Refining a small binder against a HAD-IIIA family hydrolase from Microcoleus

The target is a HAD-IIIA family hydrolase from the cyanobacterium Microcoleus, and the binder is a 78-residue miniprotein. Every structure and every binding effect described here was computed by a model, not measured in a laboratory. Whether any of these designs truly binds is unknown.

Target sequence: MTTKVLLVDLDGTIRETASGKTFINEPTDQKAIEGVQEAIEHLSDKFTIIGVTNQGGVAAGHKSLASAIEEQRITLELFPRISEIFFCPNGGESCYQVSRGNEPIEFSAPLSGDGTKISCRKPGYGMLLLASRPLAEPKDCIMIGDRQEDKDAAEAYKIQFFWASVLKNPEEWRNVK

Starting binder sequence: MKITRLTPEAIQEALAEIEREYRDRDQLVTARRGGRAIFRLVSLKPSGGEYSPEVLEELAEELSRFSEDDEVEIEPLD

The site on the target combines a strand (Ile105 to Ser108), the loop that follows it (Ala109 to Ile118) and part of a nearby helix (Leu129 to Pro134). It offers greasy surface at Leu111, Leu129 and Leu130, positive charge at Lys117 and Arg133, and negative charge at Glu103, Glu106, Asp114 and Glu137. In the starting model, the binder's third strand, around residues 36 to 43, ran along the target strand and shared backbone hydrogen bonds with it. The binder's second helix sat over the loop, with Glu62 forming a salt bridge with Lys117. At the binder's end, Asp78 paired with Arg133.

Each trial below changed one or more binder residues in the parent sequence, meaning the best design up to that point.

Trial 1 made three substitutions: phenylalanine 39 to isoleucine, leucine 44 to phenylalanine and glutamate 58 to leucine. Predicted binding was much weaker, and the parent sequence stayed as it was. In the parent, Phe39 packed against the target's Ser108, Glu58 lay against Leu111, and Leu44 packed on Ser112 and Leu129 while its backbone bonded with Leu111. The model did not settle on a reliable placement for the triple variant, so its new contacts cannot be read. Nor can the loss be assigned to any one of the three changes.

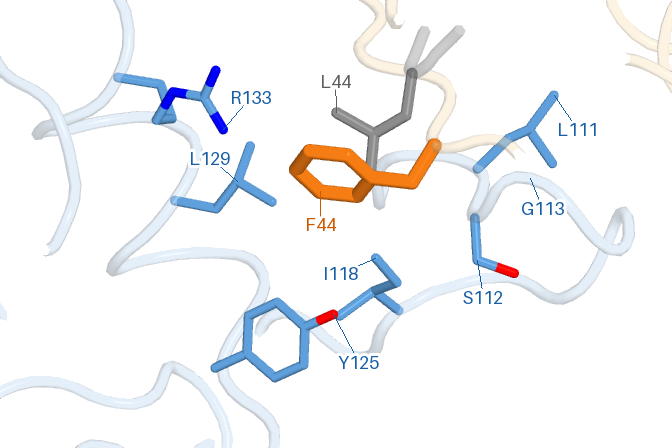
Leucine 44 to phenylalanine, with the old side chain in gray, the new one in orange and the target's residues, including Leu111, Ser112 and Leu129, in blue. Only one of the repeated predictions is pictured each time, with dashes for its possible hydrogen bonds; the discussion ignores those that don't recur across predictions.

Trial 2 returned to the same parent and combined alanine 37 to tyrosine, arginine 40 to isoleucine and aspartate 78 to glutamine. Predicted binding was again much weaker, so none of the three was kept. Ala37 had rested on the target's Ile105. Arg40 had packed on Phe107, with its backbone hydrogen bonded to Glu106 and Ser108. Asp78 had formed a salt bridge with Arg133, though it also sat near the like-charged Glu137. Glutamine cannot keep that salt bridge, but once more the model gave no dependable pose, and the three effects cannot be separated.

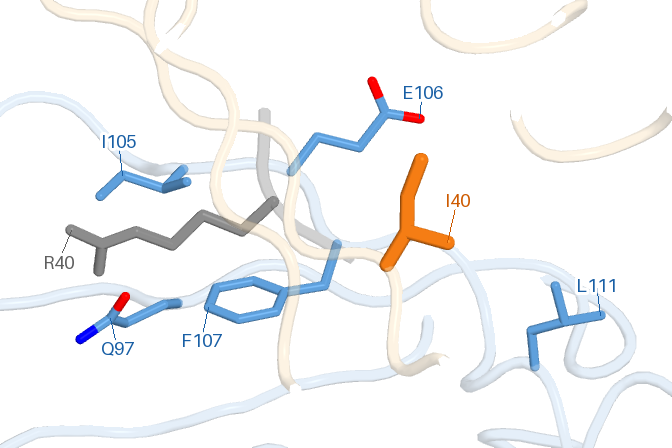
Arginine 40 to isoleucine, laid onto the earlier design's pose, near the target's Ile105, Glu106 and Phe107.

Trial 3 tested a single substitution, leucine 44 to tyrosine. Predicted binding was much weaker, and the parent sequence was retained. The backbone bonds at this loop position were not the problem: the one with the target's Leu111 remained, and another with Gly113 appeared. The side chain still packed on Leu129 and now reached Arg133, but it no longer packed on Ser112. Nearby, binder residue Val42 lost its packing on Leu129, and Val55 lost its contact with Asp114. Tyrosine is bulkier and more polar than leucine, which may have disturbed the greasy packing here.

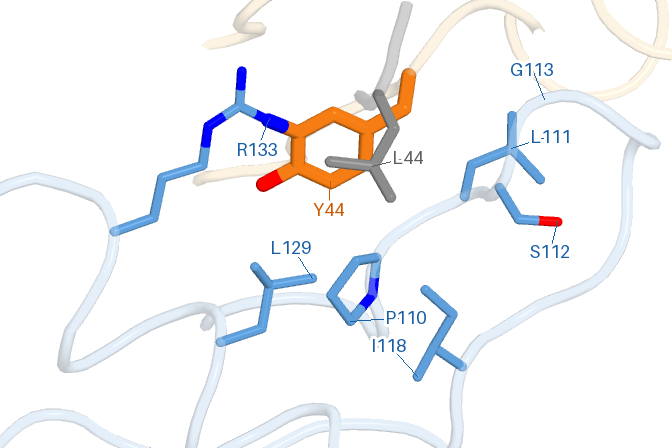
Leucine 44 to tyrosine, shown with the target's Leu111, Ser112, Leu129 and Arg133.

Trial 4 changed aspartate 78 to asparagine. Predicted binding was about the same, and the parent sequence was not replaced. The substitution removed the salt bridge with the target's Arg133, but it also removed a negative charge sitting close to Glu137. In the new model, the backbone of Asn78 hydrogen bonded to Arg133, and binder residue Leu41 packed on Ser108. Losing an attraction and a repulsion together may have left little net effect.

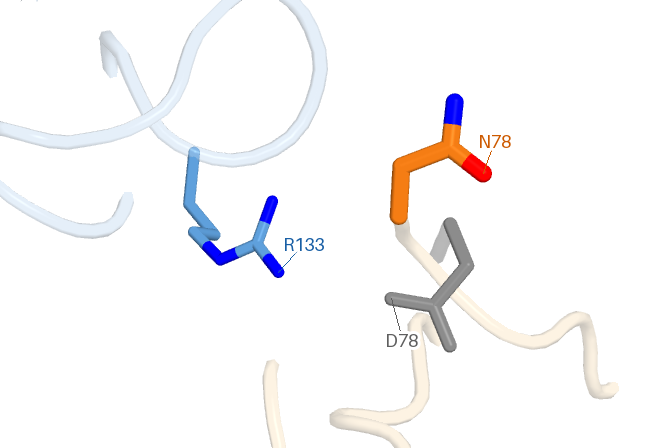
Aspartate 78 to asparagine, beside the target's Arg133.

Trial 5 changed serine 43 to leucine, at the end of the binder's third strand. Predicted binding was stronger, and this variant became the new parent sequence. Ser43 had made only slight contact with the target's Leu111, whereas Leu43 packed against it properly. The neighboring binder loop also drew closer: the backbone of Leu44 bonded with Gly113, Pro46 packed on Gly113, and the backbone of Ser47 bonded to Asp114. In exchange, Val55 lost its contact with Asp114 and Leu59 its contact with Leu111. The likely gain is simple: a greasy side chain suits a greasy neighbor better than a small polar one does.

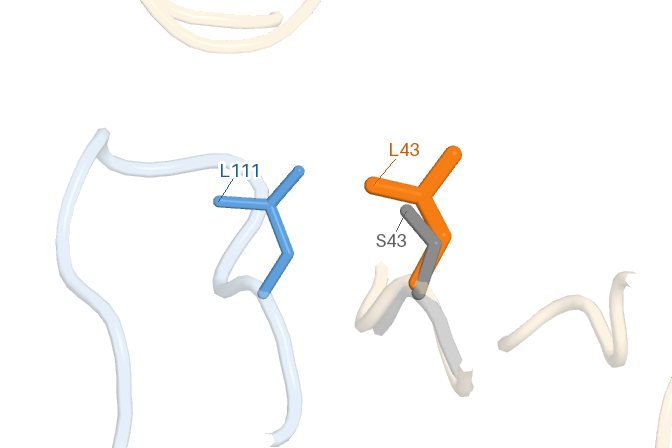
Serine 43 to leucine, facing the target's Leu111.

Trial 6, now building on Leu43, changed isoleucine 38 to asparagine. Predicted binding was weaker, and the parent sequence kept its isoleucine. Residue 38 lies in the third strand, where its backbone hydrogen bonds with the target's Glu106. Those bonds survived the change, and Arg40 even gained packing on Ile105. The interface contacts therefore do not explain the loss. One possibility lies within the binder itself, since asparagine is generally less at home in a strand than isoleucine.

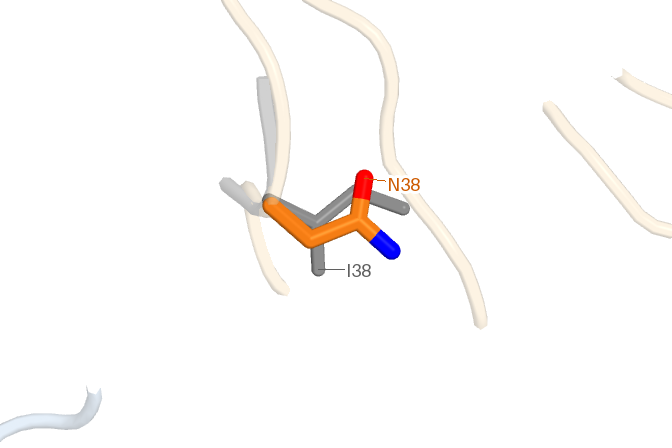
Isoleucine 38 to asparagine, a position where no target residue is close enough to be drawn.

Trial 7 changed phenylalanine 39 to tyrosine. Predicted binding was about the same, and the parent sequence stood. Phe39 had packed on the target's Glu106 and Ser108. Tyr39 kept its packing on Ser108 and added a hydrogen bond to it, but no longer packed on Glu106. Arg40 also packed on Ile105. The tyrosine retained an aromatic ring, and its new hydrogen bond may have roughly balanced the lost packing.

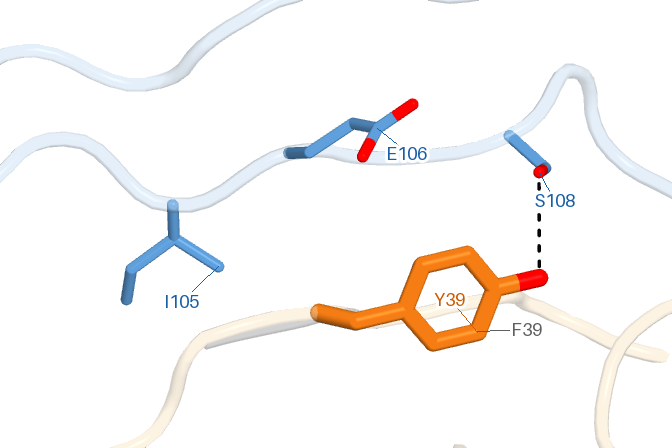
Phenylalanine 39 to tyrosine, near the target's Ile105, Glu106 and Ser108.

Trial 8 changed leucine 41 to isoleucine. Predicted binding hardly moved, and the parent sequence remained in place. Leu41 had made only light contact with the target's Ser108, Ala109 and Leu111, while Ile41 packed more definitely on Ser108. Ala37 also gained packing on Ile105. The two side chains are equally greasy and similar in size, which fits the small effect.

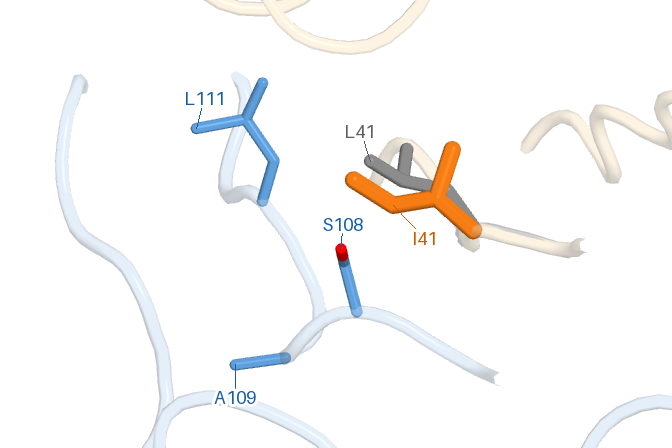
Leucine 41 to isoleucine, shown with the target's Ser108, Ala109 and Leu111.

Trial 9 changed valine 55 to alanine, in the binder's second helix. Predicted binding was stronger, and the alanine was carried forward into a new parent sequence. This was not a matter of adding contacts. Val55 had touched the target's Leu111, Gly113 and Gly115, while Ala55 packed only on Gly113. Elsewhere, the side chain of Ser52 gained a hydrogen bond to the backbone of Asp114, but backbone bonds from Ile38 to Glu106 and from Ser47 to Asp114 were lost. The smaller side chain may have let the helix and loop settle together more comfortably, though the mixed contacts do not prove it.

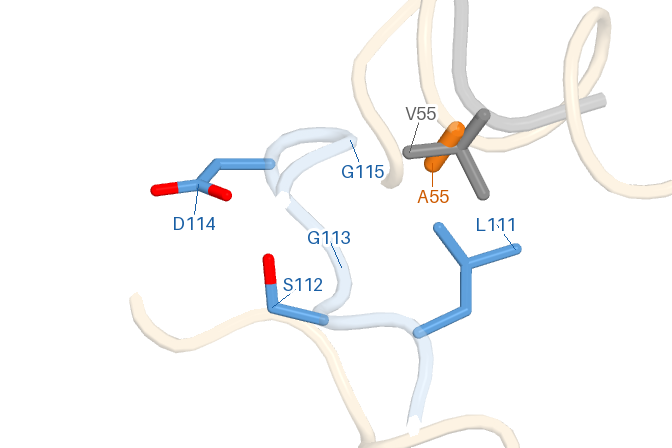
Valine 55 to alanine, beside the target's Leu111, Gly113 and Gly115.

Trial 10 started from the parent carrying Leu43 and Ala55, and combined arginine 40 to glutamine, proline 46 to glutamate and alanine 55 to glutamate. Predicted binding was much weaker, and all three were dropped. Gln40 kept the contacts Arg40 had made with the target's Ile105, Glu106, Phe107 and Ser108. Glu46 packed on Gly113, and Glu55 now lay against Leu111. Arg65 gained a salt bridge with Glu106, yet Leu44 and Ser52 lost backbone bonds with Gly113, and Tyr51 lost its packing there. Two new negative charges near the target's Asp114 may have been unwelcome, but the trial cannot show which substitution did the harm.

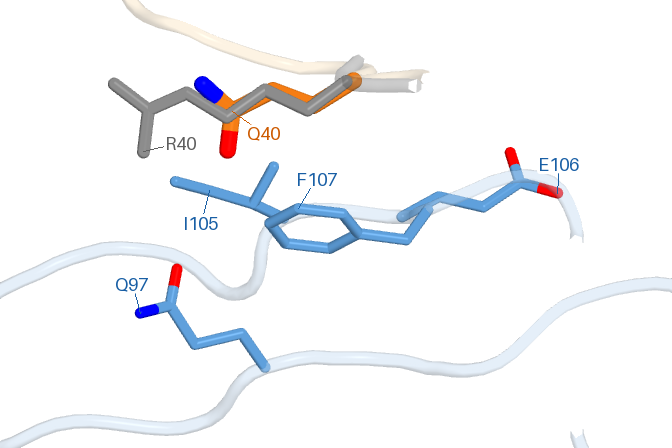
Arginine 40 to glutamine, near the target's Ile105, Glu106 and Phe107.

Trial 11 combined phenylalanine 39 to arginine, alanine 55 to phenylalanine and glutamate 58 to arginine. Predicted binding was about the same, so the parent sequence was kept. Arg39 formed a salt bridge with the target's Glu106 and a hydrogen bond to Ser108. Phe55 spread over Leu111, Ser112 and Gly113. Arg58 gave up the salt bridge that Glu58 had made with Lys117, but its side chain bonded to the backbone of Gly115. Arg36 lost its packing on Glu103. One charge pair was gained and another lost, which may be why the total barely shifted, although the three effects remain entangled.

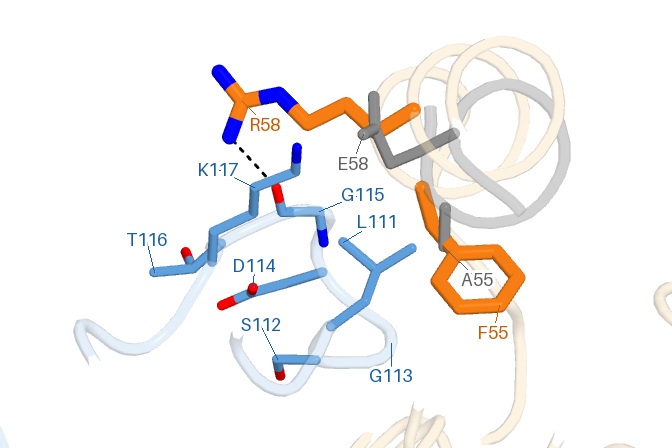
Alanine 55 to phenylalanine and glutamate 58 to arginine, around the target's Leu111, Gly113, Gly115 and Lys117.

Trial 12 changed arginine 36 to tyrosine, at the start of the binder's third strand. Predicted binding was about the same, and the parent sequence held. Arg36 had packed on the target's Glu103, while Tyr36 made no lasting contact with the target. Other parts of the interface filled in: Ala37 packed on Ile105, the backbone of Ile38 bonded with Glu106, and Arg65 formed a salt bridge with Glu106. Those gains may have offset the contact lost at the edge.

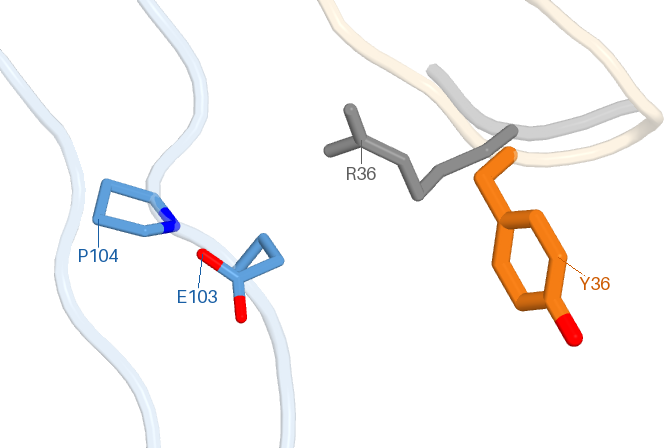
Arginine 36 to tyrosine, near the target's Glu103 and Pro104.

Trial 13 changed phenylalanine 39 to isoleucine, this time alone. Predicted binding was weaker, and the parent sequence kept phenylalanine. Phe39 had packed on the target's Ser108, whereas Ile39 shifted to Glu106 and lost that contact. Isoleucine is greasy but smaller than phenylalanine and has no aromatic ring, so it probably covered this patch less well.

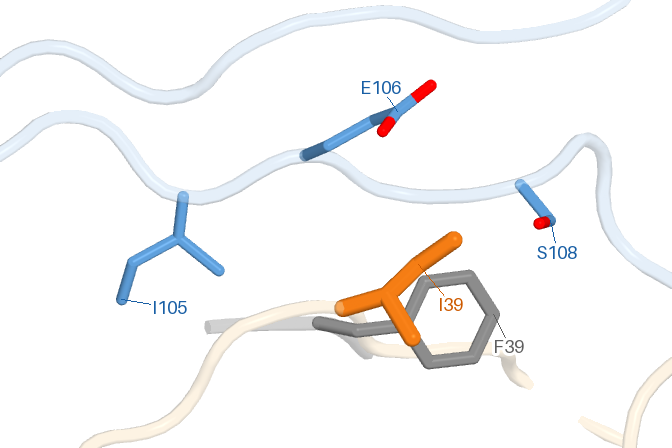
Phenylalanine 39 to isoleucine, shown with the target's Ile105, Glu106 and Ser108.

Trial 14 combined glutamate 19 to glutamine, phenylalanine 39 to tryptophan and aspartate 78 to asparagine. Predicted binding was stronger, and all three entered the new parent sequence. Residue 19, in the binder's first helix, made no steady contact with the target before or after. Trp39 packed on both Glu106 and Ser108 and formed a hydrogen bond to Ser108. Asp78 had only brushed Arg133 and Glu137 in this parent, while the backbone of Asn78 bonded to Arg133. The model also showed Leu41 packing on Leu111, a backbone bond between Ile38 and Glu106, and a salt bridge from Arg65 to Glu106. Tryptophan's large ring and its ability to hydrogen bond make it a plausible contributor, but it was not tested alone.

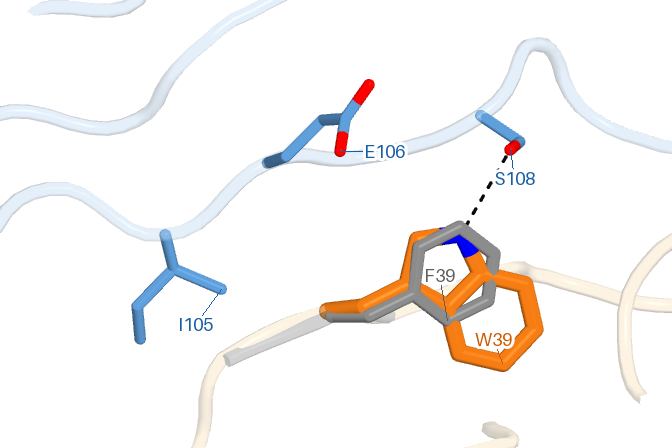
Phenylalanine 39 to tryptophan, near the target's Ile105, Glu106 and Ser108.

Trial 15 changed glutamate 62 to proline, in the binder's second helix. Predicted binding was about the same, and the parent sequence was left unchanged. Glu62 had made a hydrogen bond to the target's Ser108 and a salt bridge with Lys117; Pro62 made neither. Three contacts with Glu106 also disappeared: the backbone bond from Ile38, the packing of Trp39 and the salt bridge from Arg65. Proline usually fits poorly inside a helix, so the flat result is surprising, and the contacts do not explain it.

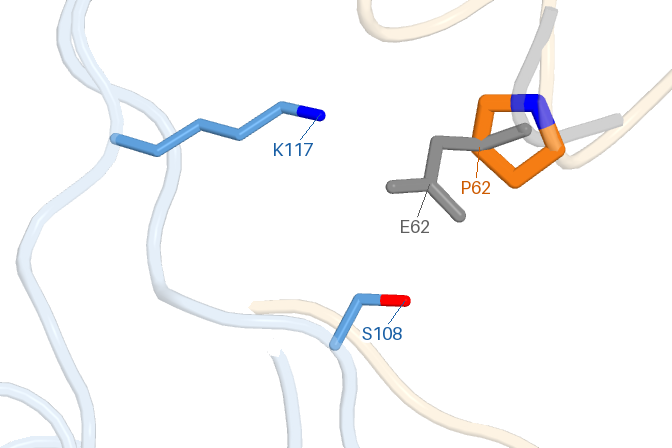
Glutamate 62 to proline, beside the target's Ser108 and Lys117.

The best design was therefore the one from trial 14. It differs from the start by five substitutions: glutamate 19 to glutamine, phenylalanine 39 to tryptophan, serine 43 to leucine, valine 55 to alanine and aspartate 78 to asparagine. Its predicted binding was much stronger than that of the starting design.

Final binder sequence: MKITRLTPEAIQEALAEIQREYRDRDQLVTARRGGRAIWRLVLLKPSGGEYSPEALEELAEELSRFSEDDEVEIEPLN

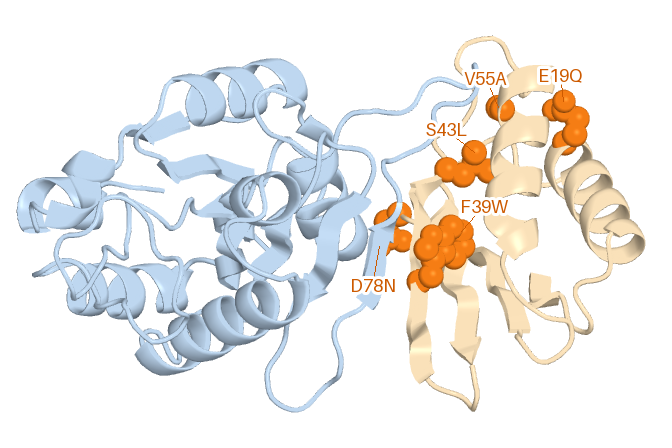
The whole final complex, with the target in pale blue, the binder in pale orange and the side chains that differ from the start as orange spheres.

What does this target want from a binder? The predictions favor a strand laid along Ile105 to Ser108, anchored by backbone hydrogen bonds, with side chains matched to each neighbor. At position 39, they favor a broad aromatic side chain over Glu106 and Ser108. Tyrosine matched phenylalanine, isoleucine alone was weaker, and tryptophan belonged to a stronger combination. Arginine was tolerated there, but only alongside other changes.

Around the target's Leu111, greasy side chains look best. Leucine at 43 was the clearest gain, leucine or isoleucine served equally at 41, and leucine at 44 should be kept, since tyrosine there was much weaker. Val42, which packs on Leu129 and Leu130, fits the same pattern but was never varied. Isoleucine is preferable to asparagine at 38, even though its side chain is not what meets the target.

Where the second helix meets Gly113, alanine at 55 was predicted to be better than valine. Size is not the whole story, because phenylalanine was tolerated there in a combination. Adding glutamates at 46 and 55 is best avoided, with the caution that they were tested together and alongside a change at 40.

The charged positions call for more restraint. Glu58 and Glu62 pair sensibly with Lys117, and Asp26 with Arg133, but a salt bridge in a model is not proof of need. Replacing Glu62 cost nothing in the prediction, and Glu58 was replaced without loss in a combination. Position 36 accepted tyrosine, and position 78 accepted asparagine as readily as aspartate when tested alone. Arg40 is reasonable to keep, but both of its replacements came in groups that failed together, so its own importance remains open.